The target is a bacterial ABM domain-containing protein.

Target sequence: MTIEYIRYVLVEHEPAALIAAYEQARVHLDMAPECLAYDLTQCDDEPNSLILRIEWTSGAAHMQGFRRGPHFPPFLAAIRAFIPEIAEMRHYRPRIVSGS

Starting minibinder sequence: GEPKYIDLERIIDGEKMYFDVFLEDREEGNDEYIEVIVIAKDPEGGTNLYKLRVDKKSDEINEEDLKKIKDEKKREVVEEIVKEAVKKYKQ

Predicted complex (target, then binder):
């Protein structure tokens, strides 16, 4: 399992527009067997800073499965306008330290 | 034209690098170009985002946009990636 974090720092768009875009895009993640979970969060102090967190079954499943599969084009189409305002997009090893 | 996504990969200094390339025709006033966004990912999770304008008629990459990439090796790789992506985009 790998975790992808995508940080947006919006300048040209309102946060509500990005949120609405992901409400549209999320169905394409729901249909992708490689995607285990996702959430979009917003910084309390900086409403224009938002993070999408996606759990992928593996890096290979994300890069070779989802990105080359039928669900990525419509997912991309829904959020494409916001791609220029991505500040960071990285994969992380999960559960290095965890608790509940 | 219609926005397009192209994924590319290269082996650079023995490491596999992945490139997500997003292309879209743009028009600002009388200025027509292809907007090319390159997201370069290394296997360690490092990410760099590059935004370049490509002349729609000549396929020339905007020199000012290229010069913003200070690392010469990174600039050469991004230039190669953009040229390949634009070629595929126009096919």
């Amino acid at each position: 399992m790998t975790i992808e974090y995508i940080r947006y720092v919006l300048v040209e768009h309102e946060p509500a527009a990005l949120i609405a875009a992901y409400e549209q895009a999320r169905v394409h993640l729901d249909m992708a067997p490689e995607c285990l979970a996702y959430d979009l969060t917003q910084c309390d102090d900086e409403p224009n800073s938002l993070i999408l967190r996606i759990e992928w079954t593996s890096g290979a499943a994300h890069m070779q499965g989802f990105r080359r599969g039928p669900h990525f084009p419509p997912f991309l189409a829904a959020i494409r306008a916001f791609i220029p305002e991505i500040a960071e997009m990285r994969h992380y090893r999960p559960r290095i330290v965890s608790g509940s | 034209g219609e926005p397009k996504y192209i994924d590319l990969e290269r082996i650079i200094d023995g490491e596999k690098m992945y490139f997500d390339v997003f292309l879209e025709d743009r028009e600002e006033g009388n200025d027509e170009y292809i907007e090319v966004i390159v997201i370069a990912k290394d296997p360690e999770g490092g990410t760099n985002l590059y935004k370049l304008r490509v002349d729609k008629k000549s396929d020339e990459i905007n020199e000012e946009d290229l010069k913003k990439i200070k690392d010469e090796k990174k600039r050469e790789v991004v230039e190669e990636i953009v040229k390949e992506a634009v070629k595929k985009y126009k096919q």

Every structure and every effect on binding described here is computed, and none is measured.

Step 1 swaps I to Q at position 37, on the binder's third strand, where the isoleucine rests against target I83 and P84. The variant is predicted to bind worse, so the starting design remains the baseline, the best design so far. The complex cannot be modelled reliably, but a polar amide is probably a poor partner for these nonpolar side chains.

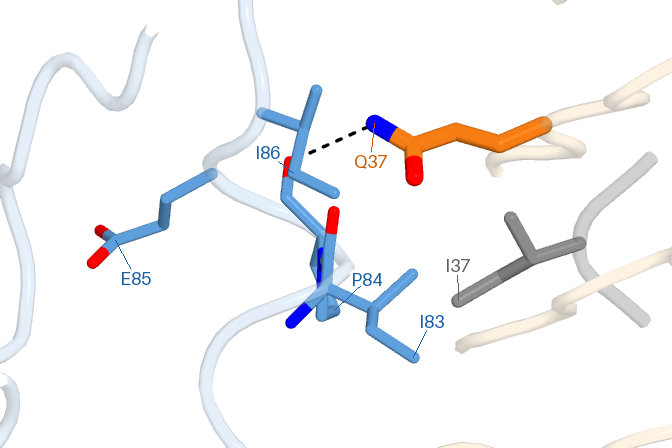
I to Q at position 37, with the old side chain in gray, the new one in orange and target I83, P84, E85 and I86 in blue. Throughout, dashed lines are the polar contacts of just the one model drawn; the text goes by what most predictions agree on, which may be fewer bonds.

Step 2 combines Y to I at position 5 with I to S at position 37. Binder Y5, on the first strand, lies against target F72 and L76, while I37 meets target I83 and P84. Predicted affinity falls, and neither swap is kept. The new contacts are uncertain. A polar residue at position 37 may again be responsible, although the two effects cannot be separated.

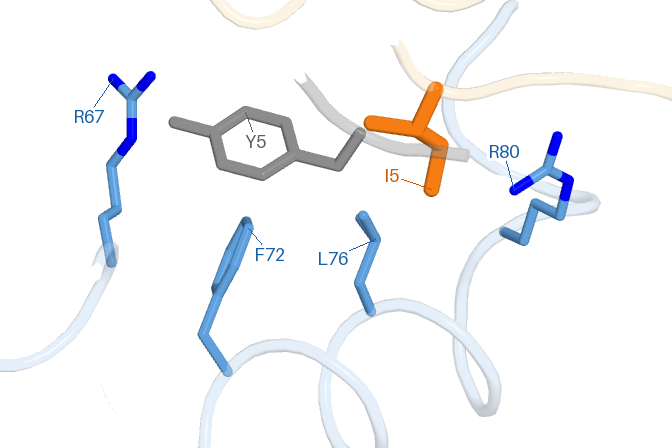
Y to I at position 5, beside target R67, F72, L76 and R80.

Step 3 alters the second strand with Y to Q at position 18 and F to V at position 22. The tyrosine contacts target M63, and the phenylalanine contacts target L76 and I83. The calculation disfavors the pair, leaving the baseline in place. No dependable placement of the binder emerges. Removing both rings plausibly costs hydrophobic contact, but the share of each is unknown.

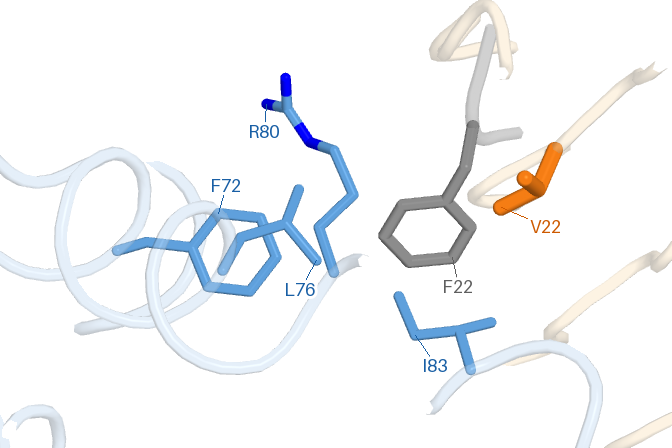
F to V at position 22, with target F72, L76, R80 and I83.

In step 4, the swaps are E to N at position 9 and G to A at position 46. Binder E9, on the first strand, forms a salt bridge with target R68, and G46, on the fourth, grazes target R90. Predicted affinity is about the same, and the swaps are set aside. Neither new residue holds a lasting contact with the target, which suggests that the E9 salt bridge is dispensable.

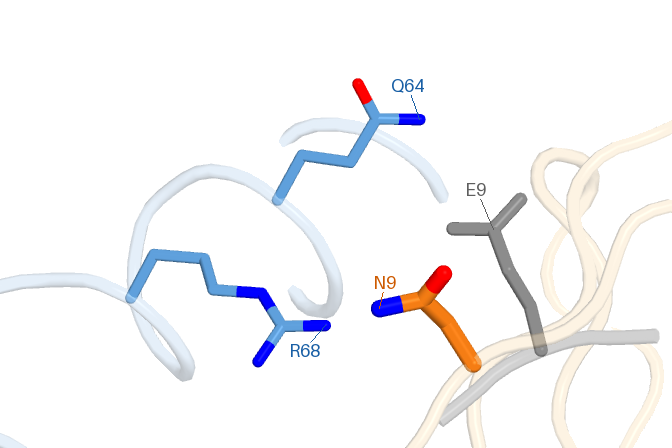
E to N at position 9, near target Q64 and R68.

Step 5 makes the single swap Y to V at position 5, removing the ring that lies against target F72 and L76. Predicted binding hardly changes, and the baseline keeps its tyrosine. The valine touches target R67 and F72. Among other adjustments, binder P3 moves from target R80 to L76, and binder D7 gains a salt bridge with target R67. A smaller nonpolar residue appears adequate here, perhaps because its neighbors compensate.

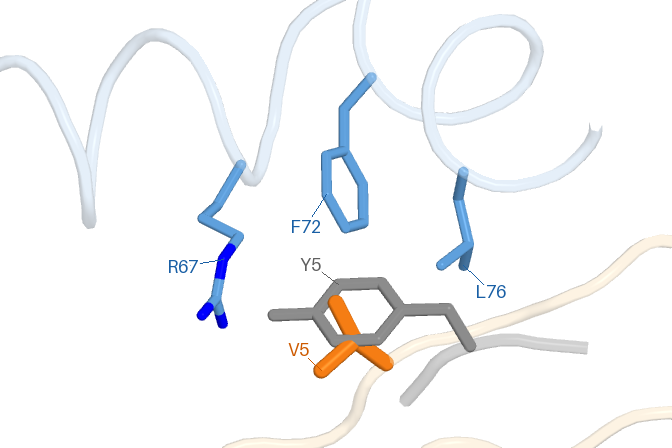
Y to V at position 5, alongside target R67, F72 and L76.

Step 6 pairs F to R at position 22 with I to W at position 39. Binder F22 sits against target L76 and I83, and I39, on the third strand, against target M89. This variant is predicted to bind worse and is dropped. Its binding geometry is unresolved. A charge on a hydrophobic patch, crowding by the large indole, or both could account for the result.

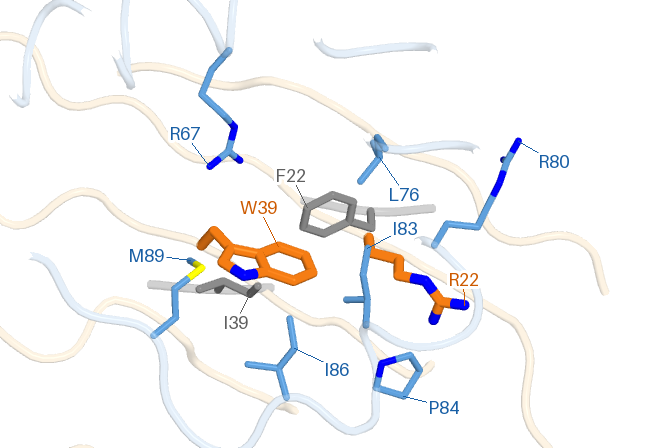
F to R at position 22 and I to W at position 39, with target residues including L76, I83, I86 and M89.

Step 7 introduces Y to Q at position 5 and G to E at position 45. The tyrosine contacts target F72 and L76, while the glycine, on the fourth strand, lightly brushes target M89, R90 and H91. Predicted affinity is lower, so the baseline stands. The model is too uncertain to assign new contacts. Glutamine may lack the nonpolar character that tyrosine and valine share, or glutamate may fit poorly where there was no side chain.

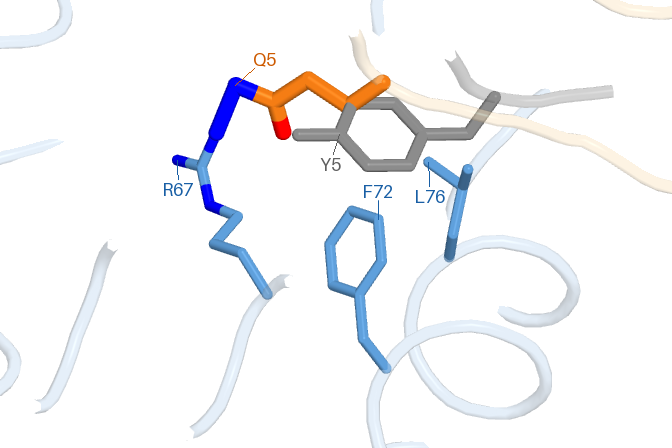
Y to Q at position 5, shown with target R67, F72 and L76.

Step 8 swaps P to V at position 3, a loop residue in contact with target R80. The swap is predicted to boost binding and enters the baseline. The valine reaches target A81 and P84 as well as R80, and the binder shifts. Binder D7 and R26 gain salt bridges with target R67 and E12, respectively, and binder G45 gains a backbone hydrogen bond to target H91. Binder K41 moves away from the like charge of target R67. Lost are the salt bridge from binder E24 to target R80 and the hydrogen bond from binder T47 to the target M89 backbone. The benefit may come from broader nonpolar contact, the repositioning, or both.

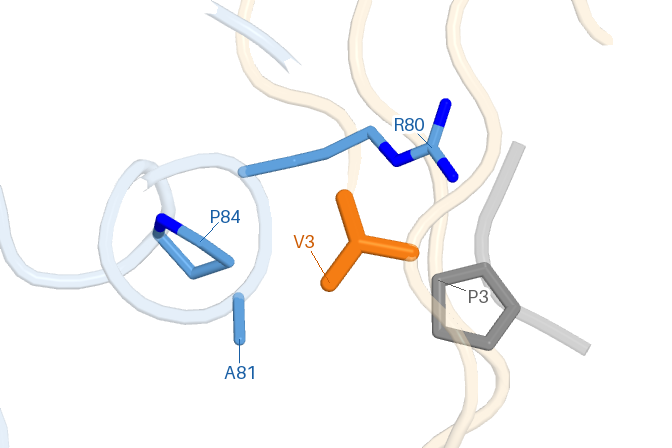
P to V at position 3, with target R80, A81 and P84 and the old binder superposed on the new pose.

Step 9 makes the swap E to R at position 24, on the second strand. In the new baseline, this glutamate only skims target P84. Predicted affinity rises sharply, and R24 is carried forward with V3. The arginine forms a salt bridge with target E12 and lies against P84. Reversing the charge probably turns repulsion from E12 into attraction, while the aliphatic part of the side chain suits the proline ring.

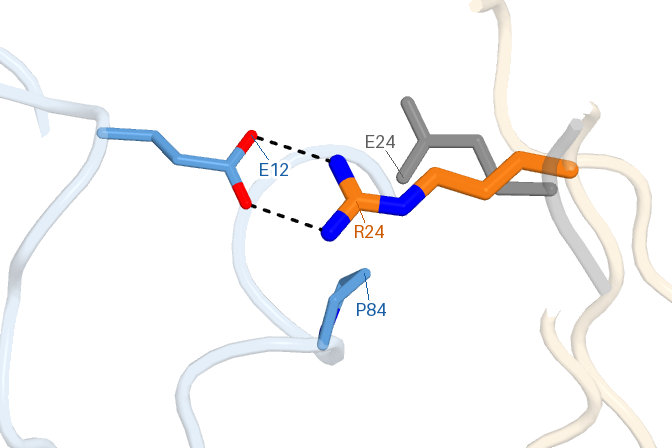
E to R at position 24, with target E12 and P84.

In step 10, the swap is I to F at position 39, where the isoleucine touches target M89. The calculation shows no clear preference, and I39 stays. The phenylalanine extends to target I83 and I86 while retaining M89, but binder K41 loses its salt bridge with target E4. The added packing and the lost charge pair may roughly cancel.

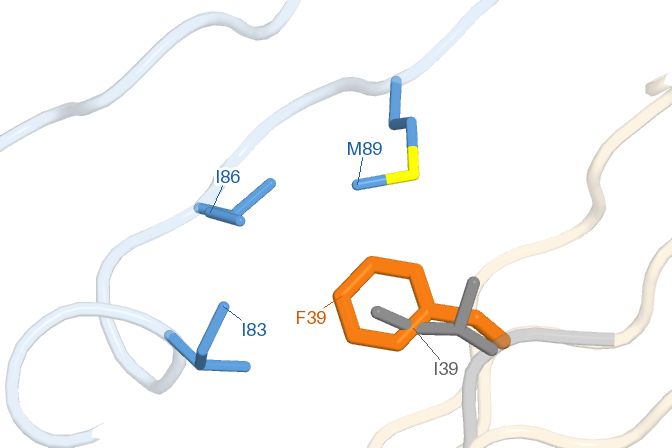
I to F at position 39, beside target I83, I86 and M89.

Step 11 combines R to M at position 26 with I to F at position 39. Binder R26, on the second strand, pairs with target E12, and I39 contacts target M89. Predicted affinity stays about level, and neither swap is adopted. The methionine has no persistent target contact, and the phenylalanine again meets target I83, I86 and M89. Binder K41 loses target E4, and binder L49 loses target I86. The resemblance to step 10 suggests that the R26 salt bridge adds little.

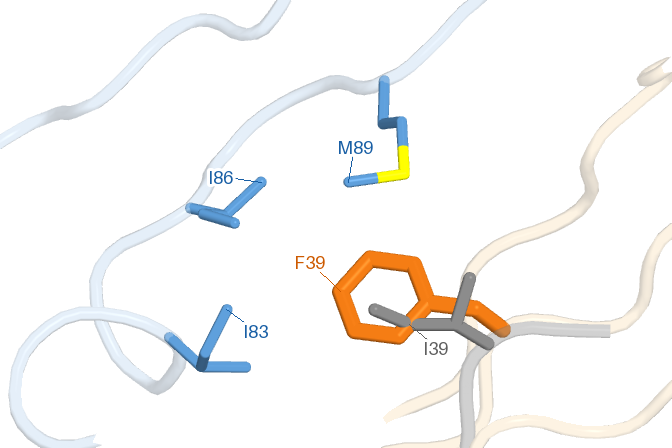
I to F at position 39 in the double variant, with target I83, I86 and M89.

Step 12 swaps P to L at position 43, a loop residue with a backbone hydrogen bond to target Q64. The variant is predicted to bind about as well as the baseline, which is retained. The leucine leans against Q64 in place of that hydrogen bond, apparently an even exchange.

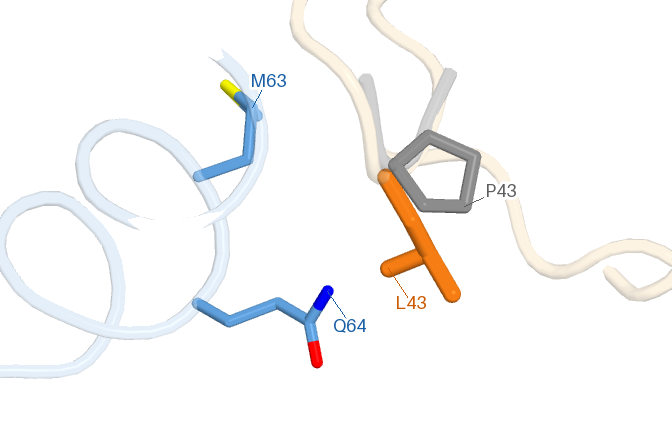
P to L at position 43, near target M63 and Q64.

Step 13 introduces K to N at position 41, on the third strand. The lysine forms a salt bridge with target E4 and runs alongside target M63 and M89. This swap is predicted to diminish binding and is discarded. The asparagine keeps only the M63 contact. Binder Y18 loses its own contact with target M63, although binder T47 gains a hydrogen bond to target H91. Since the F39 variants lose the E4 salt bridge without a net cost, lysine's length and packing probably matter along with its charge.

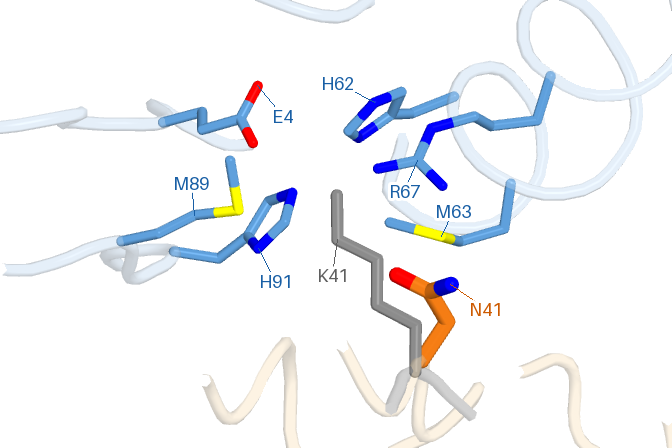
K to N at position 41, with target residues including E4, M63, M89 and H91.

Step 14 makes the swap R to M at position 26 alone, replacing an arginine paired with target E12. Predicted affinity is essentially unchanged, and R26 remains. The methionine again finds no stable partner on the target. Binder R24 still pairs with E12, which may make a further positive charge redundant.

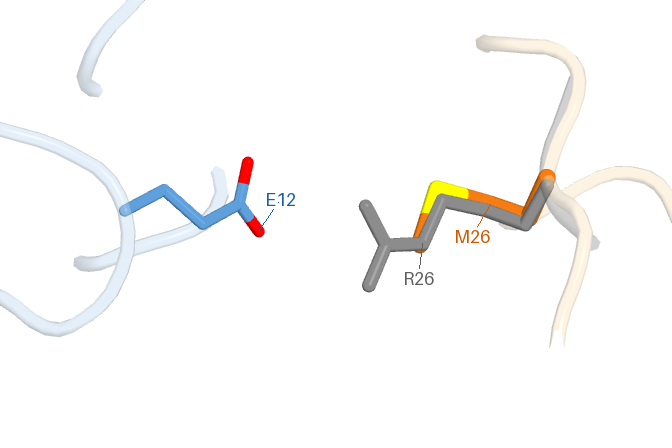
R to M at position 26, shown with target E12.

Step 15 brings together P to E at position 43 and G to H at position 46. The proline has a backbone hydrogen bond to target Q64, and the glycine has no consistent target contact in this baseline. The pair is favored by the calculation, and both swaps join the baseline. The glutamate only brushes target G59, A60, M63 and Q64, and the histidine makes no lasting contact. These contacts do not explain the gain, and neither swap can be credited alone.

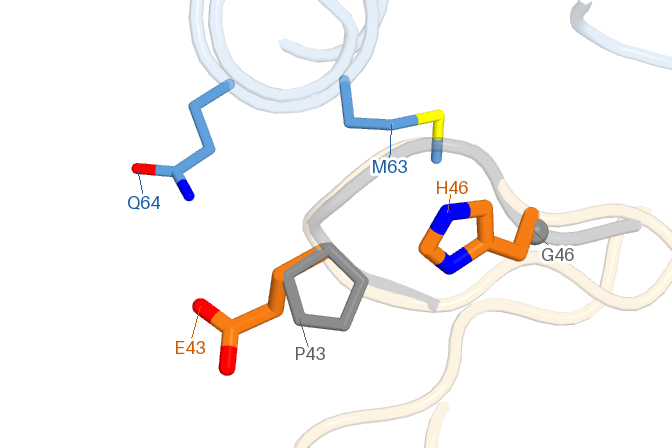
P to E at position 43 and G to H at position 46, with target M63 and Q64.

In step 16, the swap is D to I at position 20, where the second-strand aspartate forms a salt bridge with target R67. Predicted affinity falls, so D20 is kept. The isoleucine touches target F72, binder Y5 gains contact with target R80, and binder E44 gains a backbone hydrogen bond to target H91. These additions seem insufficient to replace the charge pairing with R67.

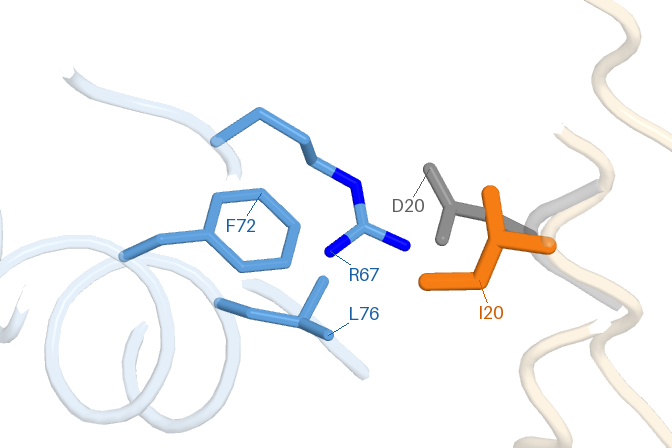
D to I at position 20, beside target R67, F72 and L76.

Step 17 swaps D to F at position 42, a third-strand residue in marginal contact with target M63. The variant is predicted to bind far worse and is not retained. The phenylalanine does not engage the target steadily. Binder K41 loses its salt bridge with target E4 and binder T47 its backbone hydrogen bond to target R90, while binder L49 gains contact with target M89. The effect is probably indirect: the aspartate may support the turn that positions the third and fourth strands.

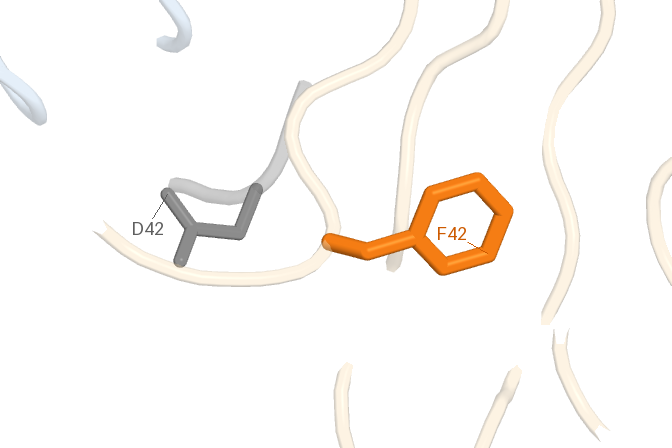
D to F at position 42, with the old binder superposed on the new pose and no target residue near enough to be drawn.

Step 18 makes the swap L to W at position 49, on the fourth strand, where the leucine rests against target I86. The calculation disfavors it, and the leucine stays. Despite its size, the tryptophan makes only glancing contact with I86. Its rigid ring probably cannot settle where the smaller leucine fits.

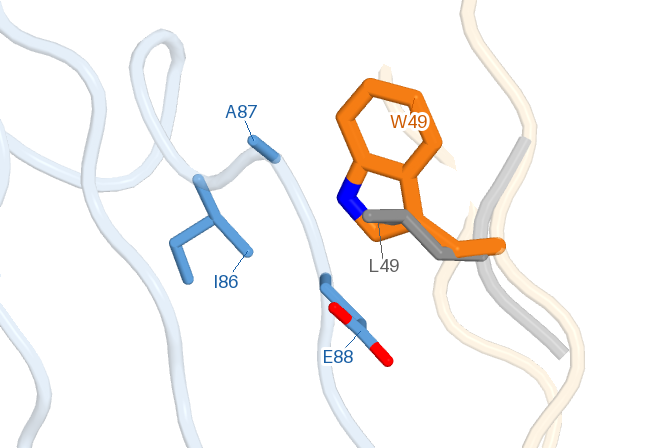
L to W at position 49, with target I86, A87 and E88.

Step 19 introduces F to R at position 22 on its own. In the baseline, the ring lies against target L76, R80 and I83. Predicted affinity is much lower, and the swap is rejected. No reliable model of the complex results. Arginine would put a positive charge on a nonpolar patch beside target R80, a likely mismatch. Every variant lacking F22, including the valine-containing pair of step 3, is disfavored, consistent with a need for a large hydrophobic residue here.

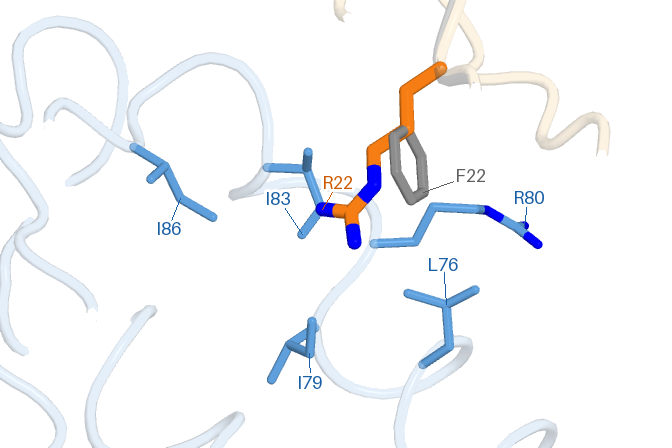
F to R at position 22, with the variant superposed on the earlier pose and target L76, I79, R80, I83 and I86 drawn.

The best design overall is the baseline set in step 15, which is predicted to bind far better than the start. It carries P to V at position 3, E to R at position 24, P to E at position 43 and G to H at position 46, and its interface is modelled with confidence.

Final sequence: GEVKYIDLERIIDGEKMYFDVFLRDREEGNDEYIEVIVIAKDEEGHTNLYKLRVDKKSDEINEEDLKKIKDEKKREVVEEIVKEAVKKYKQ

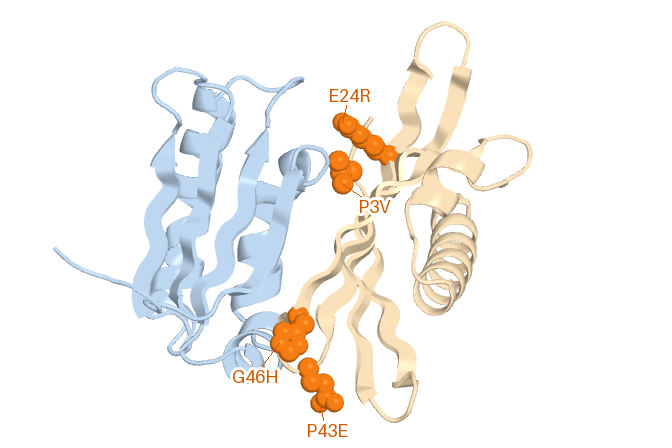
The whole final complex, with the target in pale blue, the binder in pale orange and side chains that differ from the start as orange spheres.

Against this target, the predictions favor a sheet that presents well-fitted hydrophobic side chains. Binder F22 covers target L76, R80 and I83, while binder I37, I39 and L49 meet target P84, M89 and I86, respectively. Valine is preferred to proline at binder position 3, beside target R80, A81 and P84. There is some latitude among nonpolar residues, since position 5 accepts valine and position 39 phenylalanine.

Around this patch, the predictions favor complementary charges: arginine at binder position 24 for target E12, aspartate at 20 for target R67, and lysine at 41 for target E4 and the nearby methionines. The salt bridges made by binder E9 and R26 appear less important. Binder D42 is worth preserving despite its slight contact, and E43 with H46 is favored as a pair for reasons that remain unclear.

The calculations argue against a polar residue at binder position 37, a positive charge at 22, a hydrophobic replacement for the aspartate at 20 or 42, a short neutral side chain at 41, and a ring as bulky as tryptophan at 49.